# A nanobody against a TlpA family reductase

The surface this nanobody covers on its target, a TlpA family protein disulfide reductase from Ichthyocystis, combines exposed loops with a helical face bearing nonpolar side chains.

Target sequence: MVGIDGKLATVRAEPGQVVFSNFWGTWCDSCEKEINLILGLYRDYFPLSVKFVSVAVDSIEDVVVFNKKKMITYPVYVSDISAIRFLLKYGDSSGVLPFTLVAHGRFRRAFVGELKDKAIREFIDKELCLVRKDVGL

Starting nanobody: QVQLVESGGGLVQAGGSLRLSCAASGITVKNYPLAWYRQDPGKQRALVARIFSERFKFYDDSVKGRFTISRDNAKNTVHLQMNSLKPEDTAVYYCNAIDTRTREEYWGQGTQVTVSS

Modelled complex:
């Protein structure tokens, strides 16, 4: 994956950290419609140690222009169309975007298509609660 | 009422070409990531190609360089140009659309492609 600044990047998570990964493209109308929802999730859950990973299946040039226009604040990485093979393998049998993966440890849950704000928030809250129980609070 | 109707299948010699068409009604093809799937007897349908936009198209490795997916927004159709056909390409081919908001899938009834040696 290549970051929006053109540098190669690897995504790392802390042990037990909830990772929110979203796959999208500037050409995807459904993806555009959920950007404000994701910005709100980032604002509310980044301070709670949820790691956000945004992967644009796109060209770097188009993503740079789009991100400035939409004022995207979270880190964005760029991949080519080969990312669809990853989606097919990890829970999106149709290969459509948008696609969201929530993971911690070996746990993974896929959300295919546009997110629903209430549903995704309730899910993240539940997974944060489970992670905190695992550390003995 | 969404309806997808495939056409253009048939019998062709190995090395030949076919062009499959999918006529859509009840949806606008521009707004959907339309796809072609294939099905072998007793197996689940497998993704062959999906068009996301004019610049972003996915192909299964077995058909890359030989097949091309395209859409005609004016005629509300999606096409699969199948070149350099092999006997292994023999299958029933299905048109598929997915509403990414509702996750509802739509399927055509399929068209048979048979490639003889």
């Amino acid at each position: 994956m290549v970051g929006i600044d053109g540098k190669l990047a690897t995504v790392r998570a802390e042990p037990g950290q909830v990772v929110f990964s979203n796959f999208w493209g500037t050409w995807c109308d459904s993806c555009e419609k959920e950007i404000n929802l994701i910005l709100g999730l980032y604002r509310d859950y980044f301070p709670l140690s949820v790691k956000f990973v945004s992967v644009a299946v796109d060209s770097i040039e188009d993503v740079v222009v789009f991100n400035k226009k939409k004022m995207i604040t979270y880190p964005v990485y760029v991949s080519d169309i080969s990312a669809i093979r990853f989606l097919l393998k990890y829970g999106d049998s149709s290969g459509v975007l948008p696609f969201t993966l929530v993971a911690h440890g070996r746990f993974r849950r896929a959300f295919v298509g546009e997110l629903k704000d209430k549903a995704i928030r309730e899910f993240i809250d539940k997974e944060l609660c489970l992670v905190r129980k695992d550390v003995g609070l | 009422q969404v309806q997808l109707v495939e056409s253009g299948g048939g019998l062709v010699q190995a090395g030949g070409s076919l062009r499959l068409s999918c006529a859509a009604s009840g949806i606008t093809v521009k707004n959907y990531p339309l796809a072609w799937y294939r099905q072998d007897p007793g197996k689940q349908r497998a993704l062959v190609a999906r068009i996301f936009s004019e610049r972003f198209k996915f192909y299964d490795d077995s058909v890359k360089g030989r097949f091309t997916i395209s859409r005609d927004n004016a005629k509300n159709t999606v096409h699969l140009q199948m070149n350099s056909l092999k006997p292994e390409d023999t299958a029933v081919y299905y048109c598929n659309a997915i509403d990414t908001r509702t996750r509802e899938e739509y399927w055509g009834q399929g068209t048979q492609v048979t490639v003889s040696s």

Residues are numbered sequentially along each chain, not by an antibody scheme. All structures and binding outcomes here are computed predictions, and none has been measured.

Initially, the binder's CDR2 lies across the target's Trp27, Ile81, Ile84, Leu88 and the loop from Ser94 to Val96. CDR3 reaches the target's Ser30, Val96, Val112 and Glu114. Each mutant is built on the current lead, the best design so far.

## Mutant 1

When p.Arg50Ser/p.Phe52Val/p.Phe56Trp is put into the starting binder, predicted affinity falls sharply. In the current lead, Arg50 hydrogen-bonds to the target's Ser94 backbone, Phe52 nestles among its Trp27, Ile81, Ile84, Gly95 and Val96, and Phe56 meets its Trp27, Asp58 and Ile81. The mutant has no reliable docked model. Shortening two of these CDR2 side chains may leave gaps, but the edits cannot be judged separately here, and none is kept.

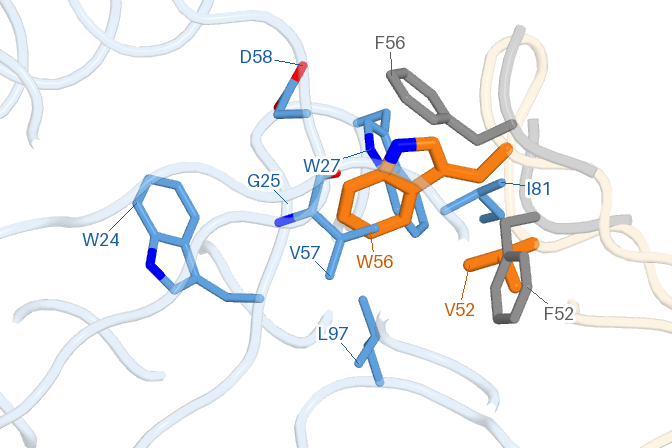
Edits p.Phe52Val/p.Phe56Trp laid onto the earlier pose, with old side chains gray, new ones orange and target residues, including Trp27 and Ile81, blue. Here and below, any dashes link polar atoms that lie close in one sampled model; the description keeps to bonds found in a majority of the models.

## Mutant 2

The binder with p.Arg55Lys/p.Phe56Met/p.Lys57Ile is expected to bind more avidly than the current lead. Lys55 preserves the salt bridge to the target's Asp62. Met56 retains the target's Trp27 and Ile81 and trades Asp58 for Val57, while Ile57, like the lysine before it, only grazes Ile81. Elsewhere, the binder's Arg101 loses contact with the target's Glu114. Flexible methionine may fit this edge better, although no single edit can be credited. All three are carried forward.

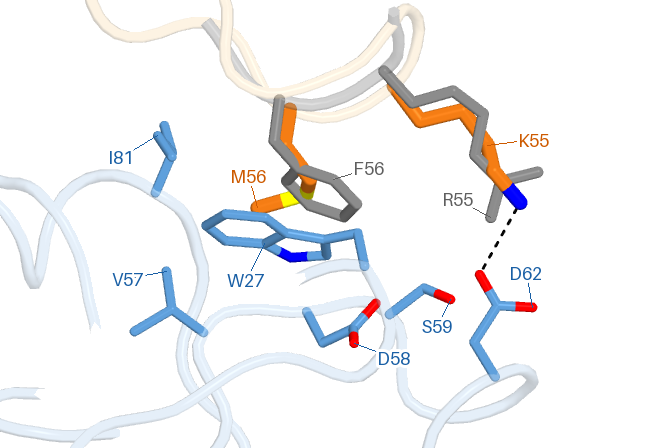
Edits p.Phe56Met/p.Arg55Lys with target Trp27, Val57, Asp62 and Ile81.

## Mutant 3

Predicted affinity for the p.Arg50Leu/p.Phe52Leu/p.Tyr59Phe mutant goes down steeply, and no convincing complex emerges. Leucine cannot reproduce the hydrogen bond from the binder's Arg50 to the target's Ser94, or the flat face of Phe52. Those losses seem likelier causes than the edit at Tyr59, which only brushes the target's Arg85. The current lead stands.

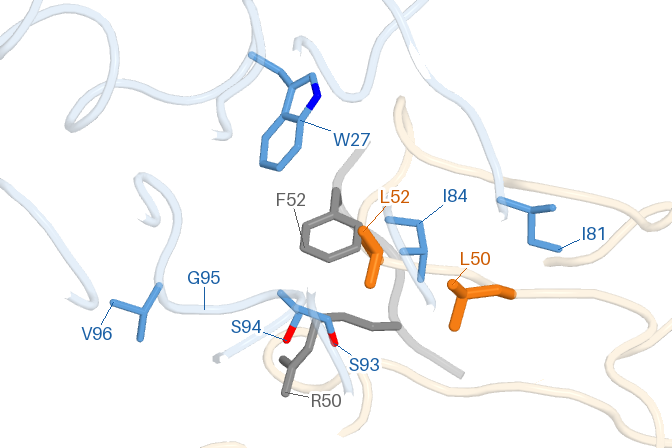
Edits p.Phe52Leu/p.Arg50Leu with target Trp27, Ile84, Ser94 and Val96.

## Mutant 4

If p.Pro33Leu/p.Arg50Pro/p.Phe52Trp is made, binding is predicted to be far poorer. All three original residues touch the target's Val96, and the mutant cannot be placed with confidence. Proline may distort the binder's strand at position 50 as well as removing its hydrogen bond, and tryptophan may crowd position 52. The edits are dropped.

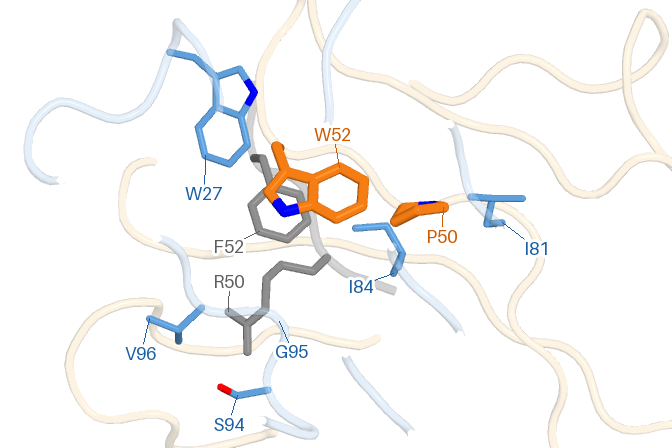
Edits p.Phe52Trp/p.Arg50Pro with target Trp27, Ser94, Gly95 and Val96.

## Mutant 5

Against the target, the p.Ile57Phe/p.Tyr59Asn/p.Thr100Ile mutant is predicted to perform much worse than the current lead. Its binding geometry is unresolved. The binder's positions 57 and 59 are peripheral, whereas Thr100 in CDR3 hydrogen-bonds to the target's Ser30 and rests against Val96. Isoleucine lacks threonine's hydroxyl, a plausible cause that is not tested alone. Nothing is retained.

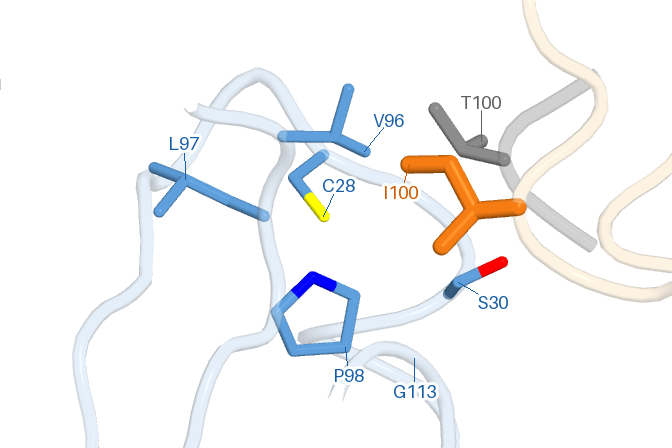
Edit p.Thr100Ile with target Ser30, Val96 and Leu97.

## Mutant 6

When p.Lys55Arg restores the original residue, predicted affinity holds. Either positive side chain forms a salt bridge with the target's Asp62. This suggests that the gain in mutant 2 comes from the binder's position 56, position 57 or both. The current lead keeps Lys55.

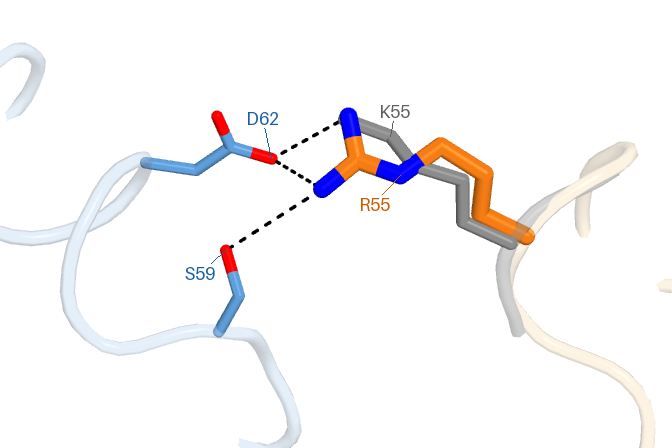
Edit p.Lys55Arg with target Ser59 and Asp62.

## Mutant 7

The binder with p.Phe52Arg is expected to bind far less avidly than the current lead, and it yields no dependable pose. This single edit shows that position 52 matters. Arginine would put a charge where the ring lies among the target's Trp27, Ile81, Ile84 and Val96, probably losing hydration without gaining a partner. Phe52 stays.

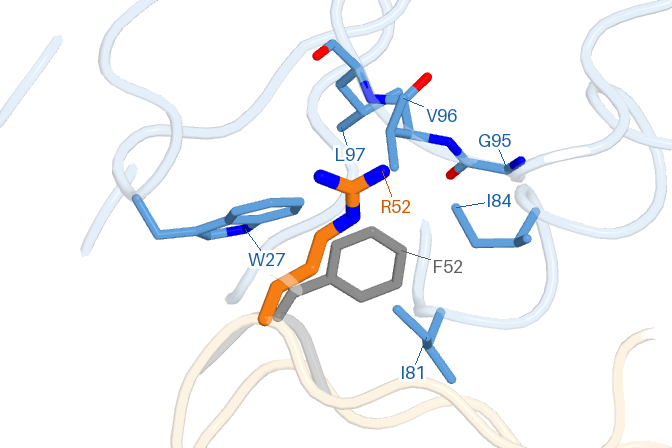
Edit p.Phe52Arg laid onto the earlier pose, with target Trp27, Ile81, Ile84 and Val96.

## Mutant 8

Predicted affinity for the p.Lys55Gln/p.Ile57Val/p.Ile98Leu mutant drops substantially. Neutral Gln55 gives up the salt bridge to the target's Asp62, while Val57 still skims the target's Ile81 and Leu98 still meets its Val96. The binder's Tyr37 loses a hydrogen bond to the target's Ser93 backbone, and Arg101 approaches the target's positive Lys33. These changes may outweigh new contacts from the binder's Ser53 to Trp27 and Arg101 to Glu114. The current lead is unchanged.

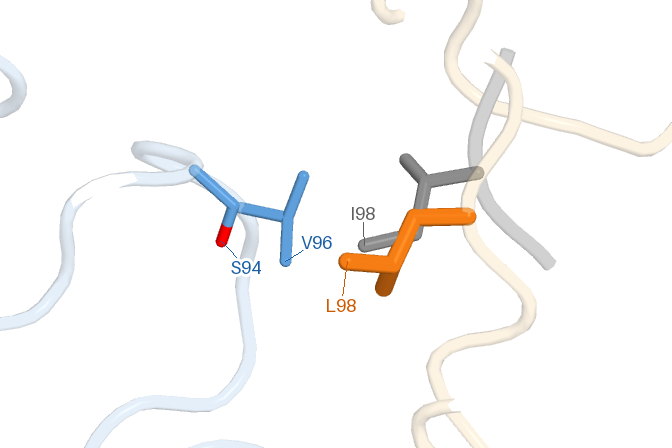
Edit p.Ile98Leu with target Ser94 and Val96.

## Mutant 9

If p.Phe52Trp/p.Ile57Leu/p.Phe58Ser is made, binding is likely to be much poorer, by prediction. No trustworthy arrangement of the two proteins is found. The binder's Phe58 normally covers the target's Ile81, Ile84, Arg85 and Leu88, a helical surface that small, polar serine would leave exposed. A bulkier ring at position 52 may also contribute. The mutant is set aside.

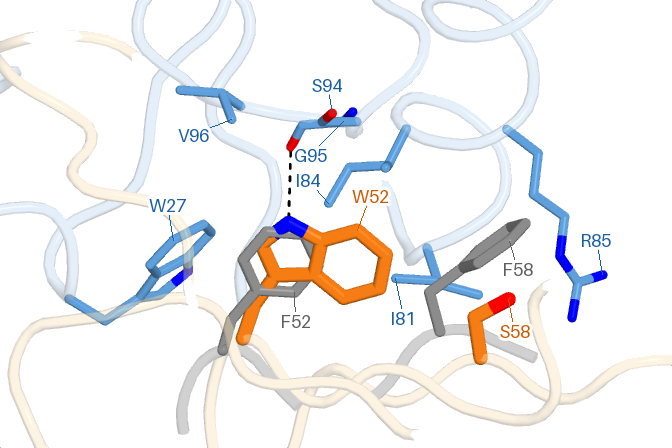
Edits p.Phe52Trp/p.Phe58Ser with target Trp27, Ile81, Ile84 and Arg85.

## Mutant 10

The p.Phe52Val mutant is predicted to perform far worse than the current lead, with no well-defined complex. Valine is nonpolar but probably too short to span the space between the target's Trp27, Ile84 and Val96. Hydrophobicity alone therefore seems insufficient, and this edit could by itself account for mutant 1. It is not kept.

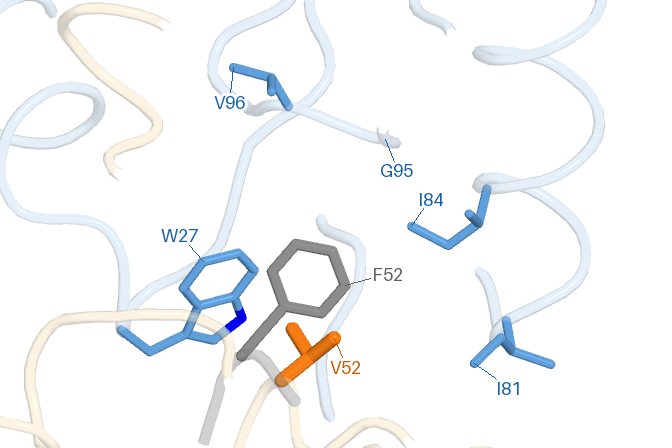
Edit p.Phe52Val with target Trp27, Ile81, Ile84 and Val96.

## Mutant 11

When p.Pro33Gln/p.Phe52Tyr/p.Tyr59Phe is introduced, predicted affinity rises. Gln33 in CDR1 keeps proline's contact with the target's Val96 and adds a hydrogen bond to the Leu97 backbone. Tyr52 preserves most of the ring's contacts, losing Val96 but hydrogen-bonding to the target's Gly95 backbone. Phe59 remains marginal.

Elsewhere in the binder, Thr100 gains contact and a backbone hydrogen bond with the target's Leu97, and Ser53 meets Trp27. Tyr37 loses its bond to the target's Ser93, and Arg103 no longer lies against Val112. Satisfying the target loop's exposed backbone plausibly explains the gain, though the credit cannot be divided. This mutant becomes the current lead.

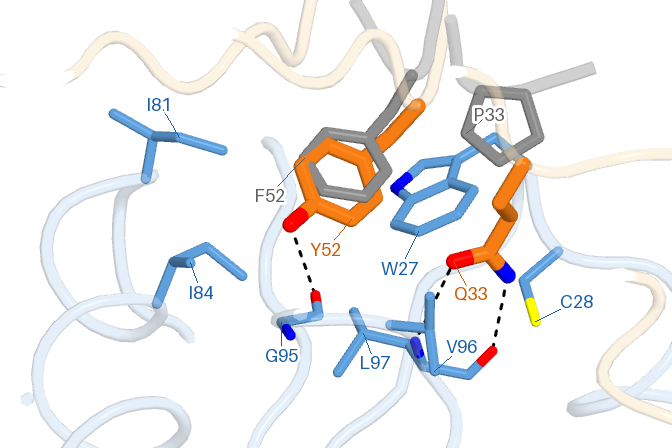
Edits p.Phe52Tyr/p.Pro33Gln with target Trp27, Gly95, Val96 and Leu97.

## Mutant 12

The binder with p.Met56Phe/p.Phe58Tyr/p.Arg103Lys is expected to bind about as avidly as the current lead. Phe56 keeps the target's Trp27, Val57 and Asp58 but loses Ile81. Tyr58 keeps Ile81, Ile84 and Leu88 but loses Arg85. Lys103 lacks arginine's hydrogen bond to the target's Val112 backbone and makes only glancing contacts. These conservative edits appear tolerable together, but are not adopted.

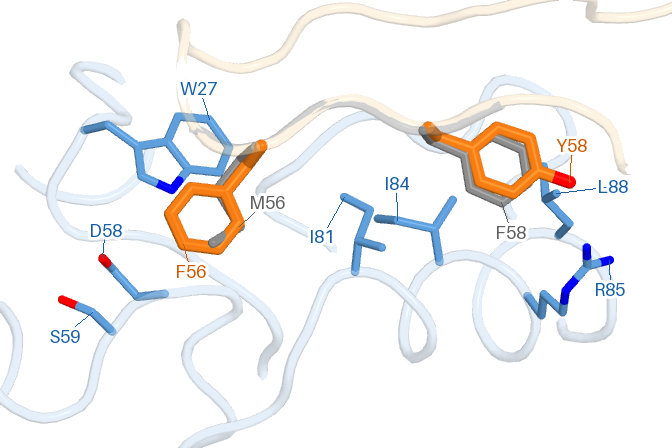
Edits p.Met56Phe/p.Phe58Tyr with target Trp27, Ile81, Ile84 and Leu88.

## Mutant 13

Predicted affinity for the p.Gln33Met/p.Phe58Tyr/p.Thr100Asn mutant goes down. Met33 still touches the target's Val96 but loses the bond to Leu97. Asn100 loses threonine's hydrogen bonds to the target's Ser30, Leu97 and Glu114, and the binder's Ile98, Arg101 and Arg103 also lose contacts. Tyr58 sits as it does in mutant 12, so positions 33 and 100 are the likelier causes. The current lead remains.

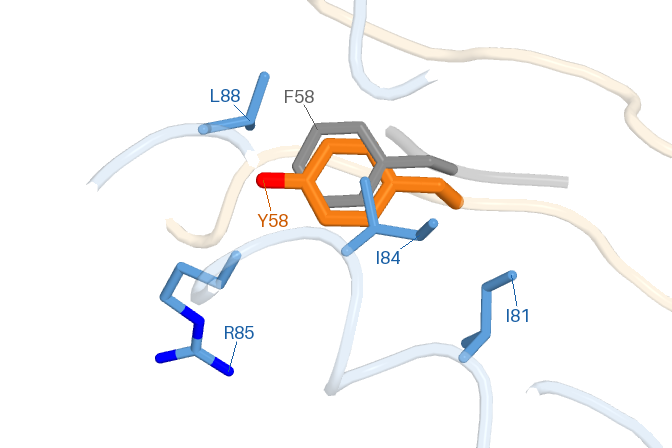
Edit p.Phe58Tyr with target Ile81, Ile84, Arg85 and Leu88.

## Mutant 14

If p.Ser53Asn/p.Ile57Phe/p.Phe58Gly is made, modelled binding is far poorer, and the pose becomes uncertain. Glycine removes the ring covering the target's helix, echoing mutant 9. Asparagine could also disturb the contact between the binder's Ser53 and the target's Trp27, and the effect of Phe57 is unknown. All three edits are discarded.

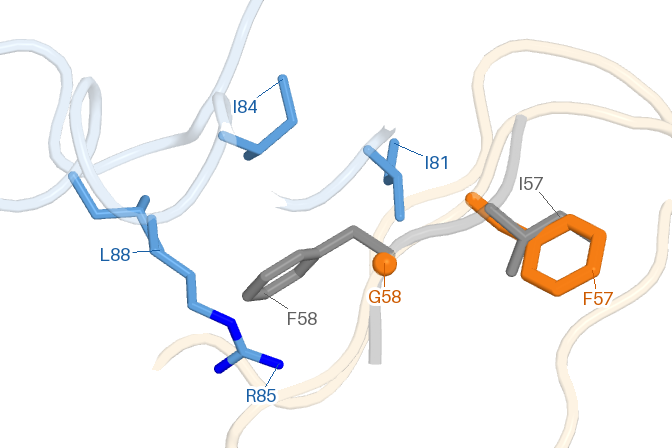
Edits p.Phe58Gly/p.Ile57Phe with target Ile81, Ile84, Arg85 and Leu88.

## Mutant 15

The p.Arg101Ser mutant is predicted to perform better than the current lead. Arg101 touches the target's Glu114 and bonds through its backbone to Ser30, but sits near positive Lys33. Ser101 instead hydrogen-bonds to Glu114, and the binder's Arg103 gains a bond to that residue's backbone. This lone edit probably helps by replacing repulsion with a compact polar contact, and it is kept.

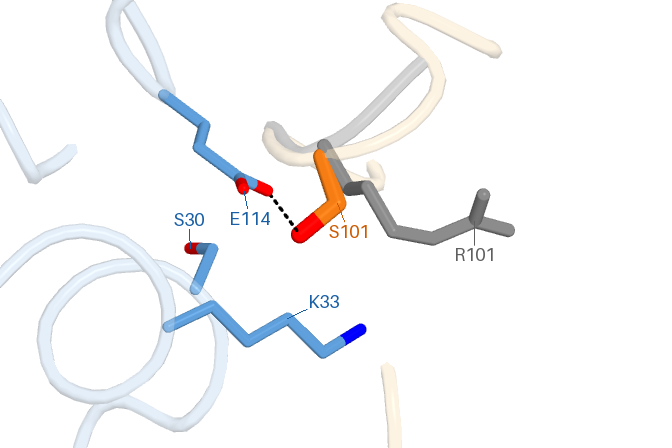
Edit p.Arg101Ser with target Ser30, Lys33 and Glu114.

## The resulting design and the target's preferences

Mutant 15 is the best design overall, with a confidently modelled interface and much stronger predicted binding than the start. It carries p.Pro33Gln/p.Phe52Tyr/p.Arg55Lys/p.Phe56Met/p.Lys57Ile/p.Tyr59Phe/p.Arg101Ser.

Final nanobody: QVQLVESGGGLVQAGGSLRLSCAASGITVKNYQLAWYRQDPGKQRALVARIYSEKMIFFDDSVKGRFTISRDNAKNTVHLQMNSLKPEDTAVYYCNAIDTSTREEYWGQGTQVTVSS

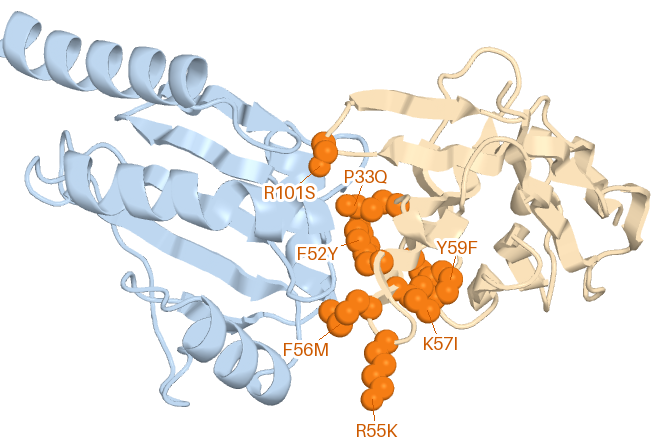
The final complex, with the target pale blue, the binder pale orange and side chains that differ from the start as orange spheres.

The predictions favor aromatic rings at binder positions 52 and 58, covering the target's Trp27 and its helix from Ile81 to Leu88, with methionine or phenylalanine alongside at 56. Around this core, they favor hydrogen bonds to the target's backbone: Arg50 to Ser94, Tyr52 to Gly95, and Gln33 and Thr100 to Leu97. A small polar residue at binder position 101 suits the target's Glu114. Lysine and arginine serve equally at 55, although their salt bridge is not evident in the final model.

The clearest things to avoid are a short or charged side chain at binder position 52 and a positive charge near the target's Lys33. Removing the ring at 58, or replacing Arg50 or Thr100, also looks unfavorable, though that evidence comes only from combined edits.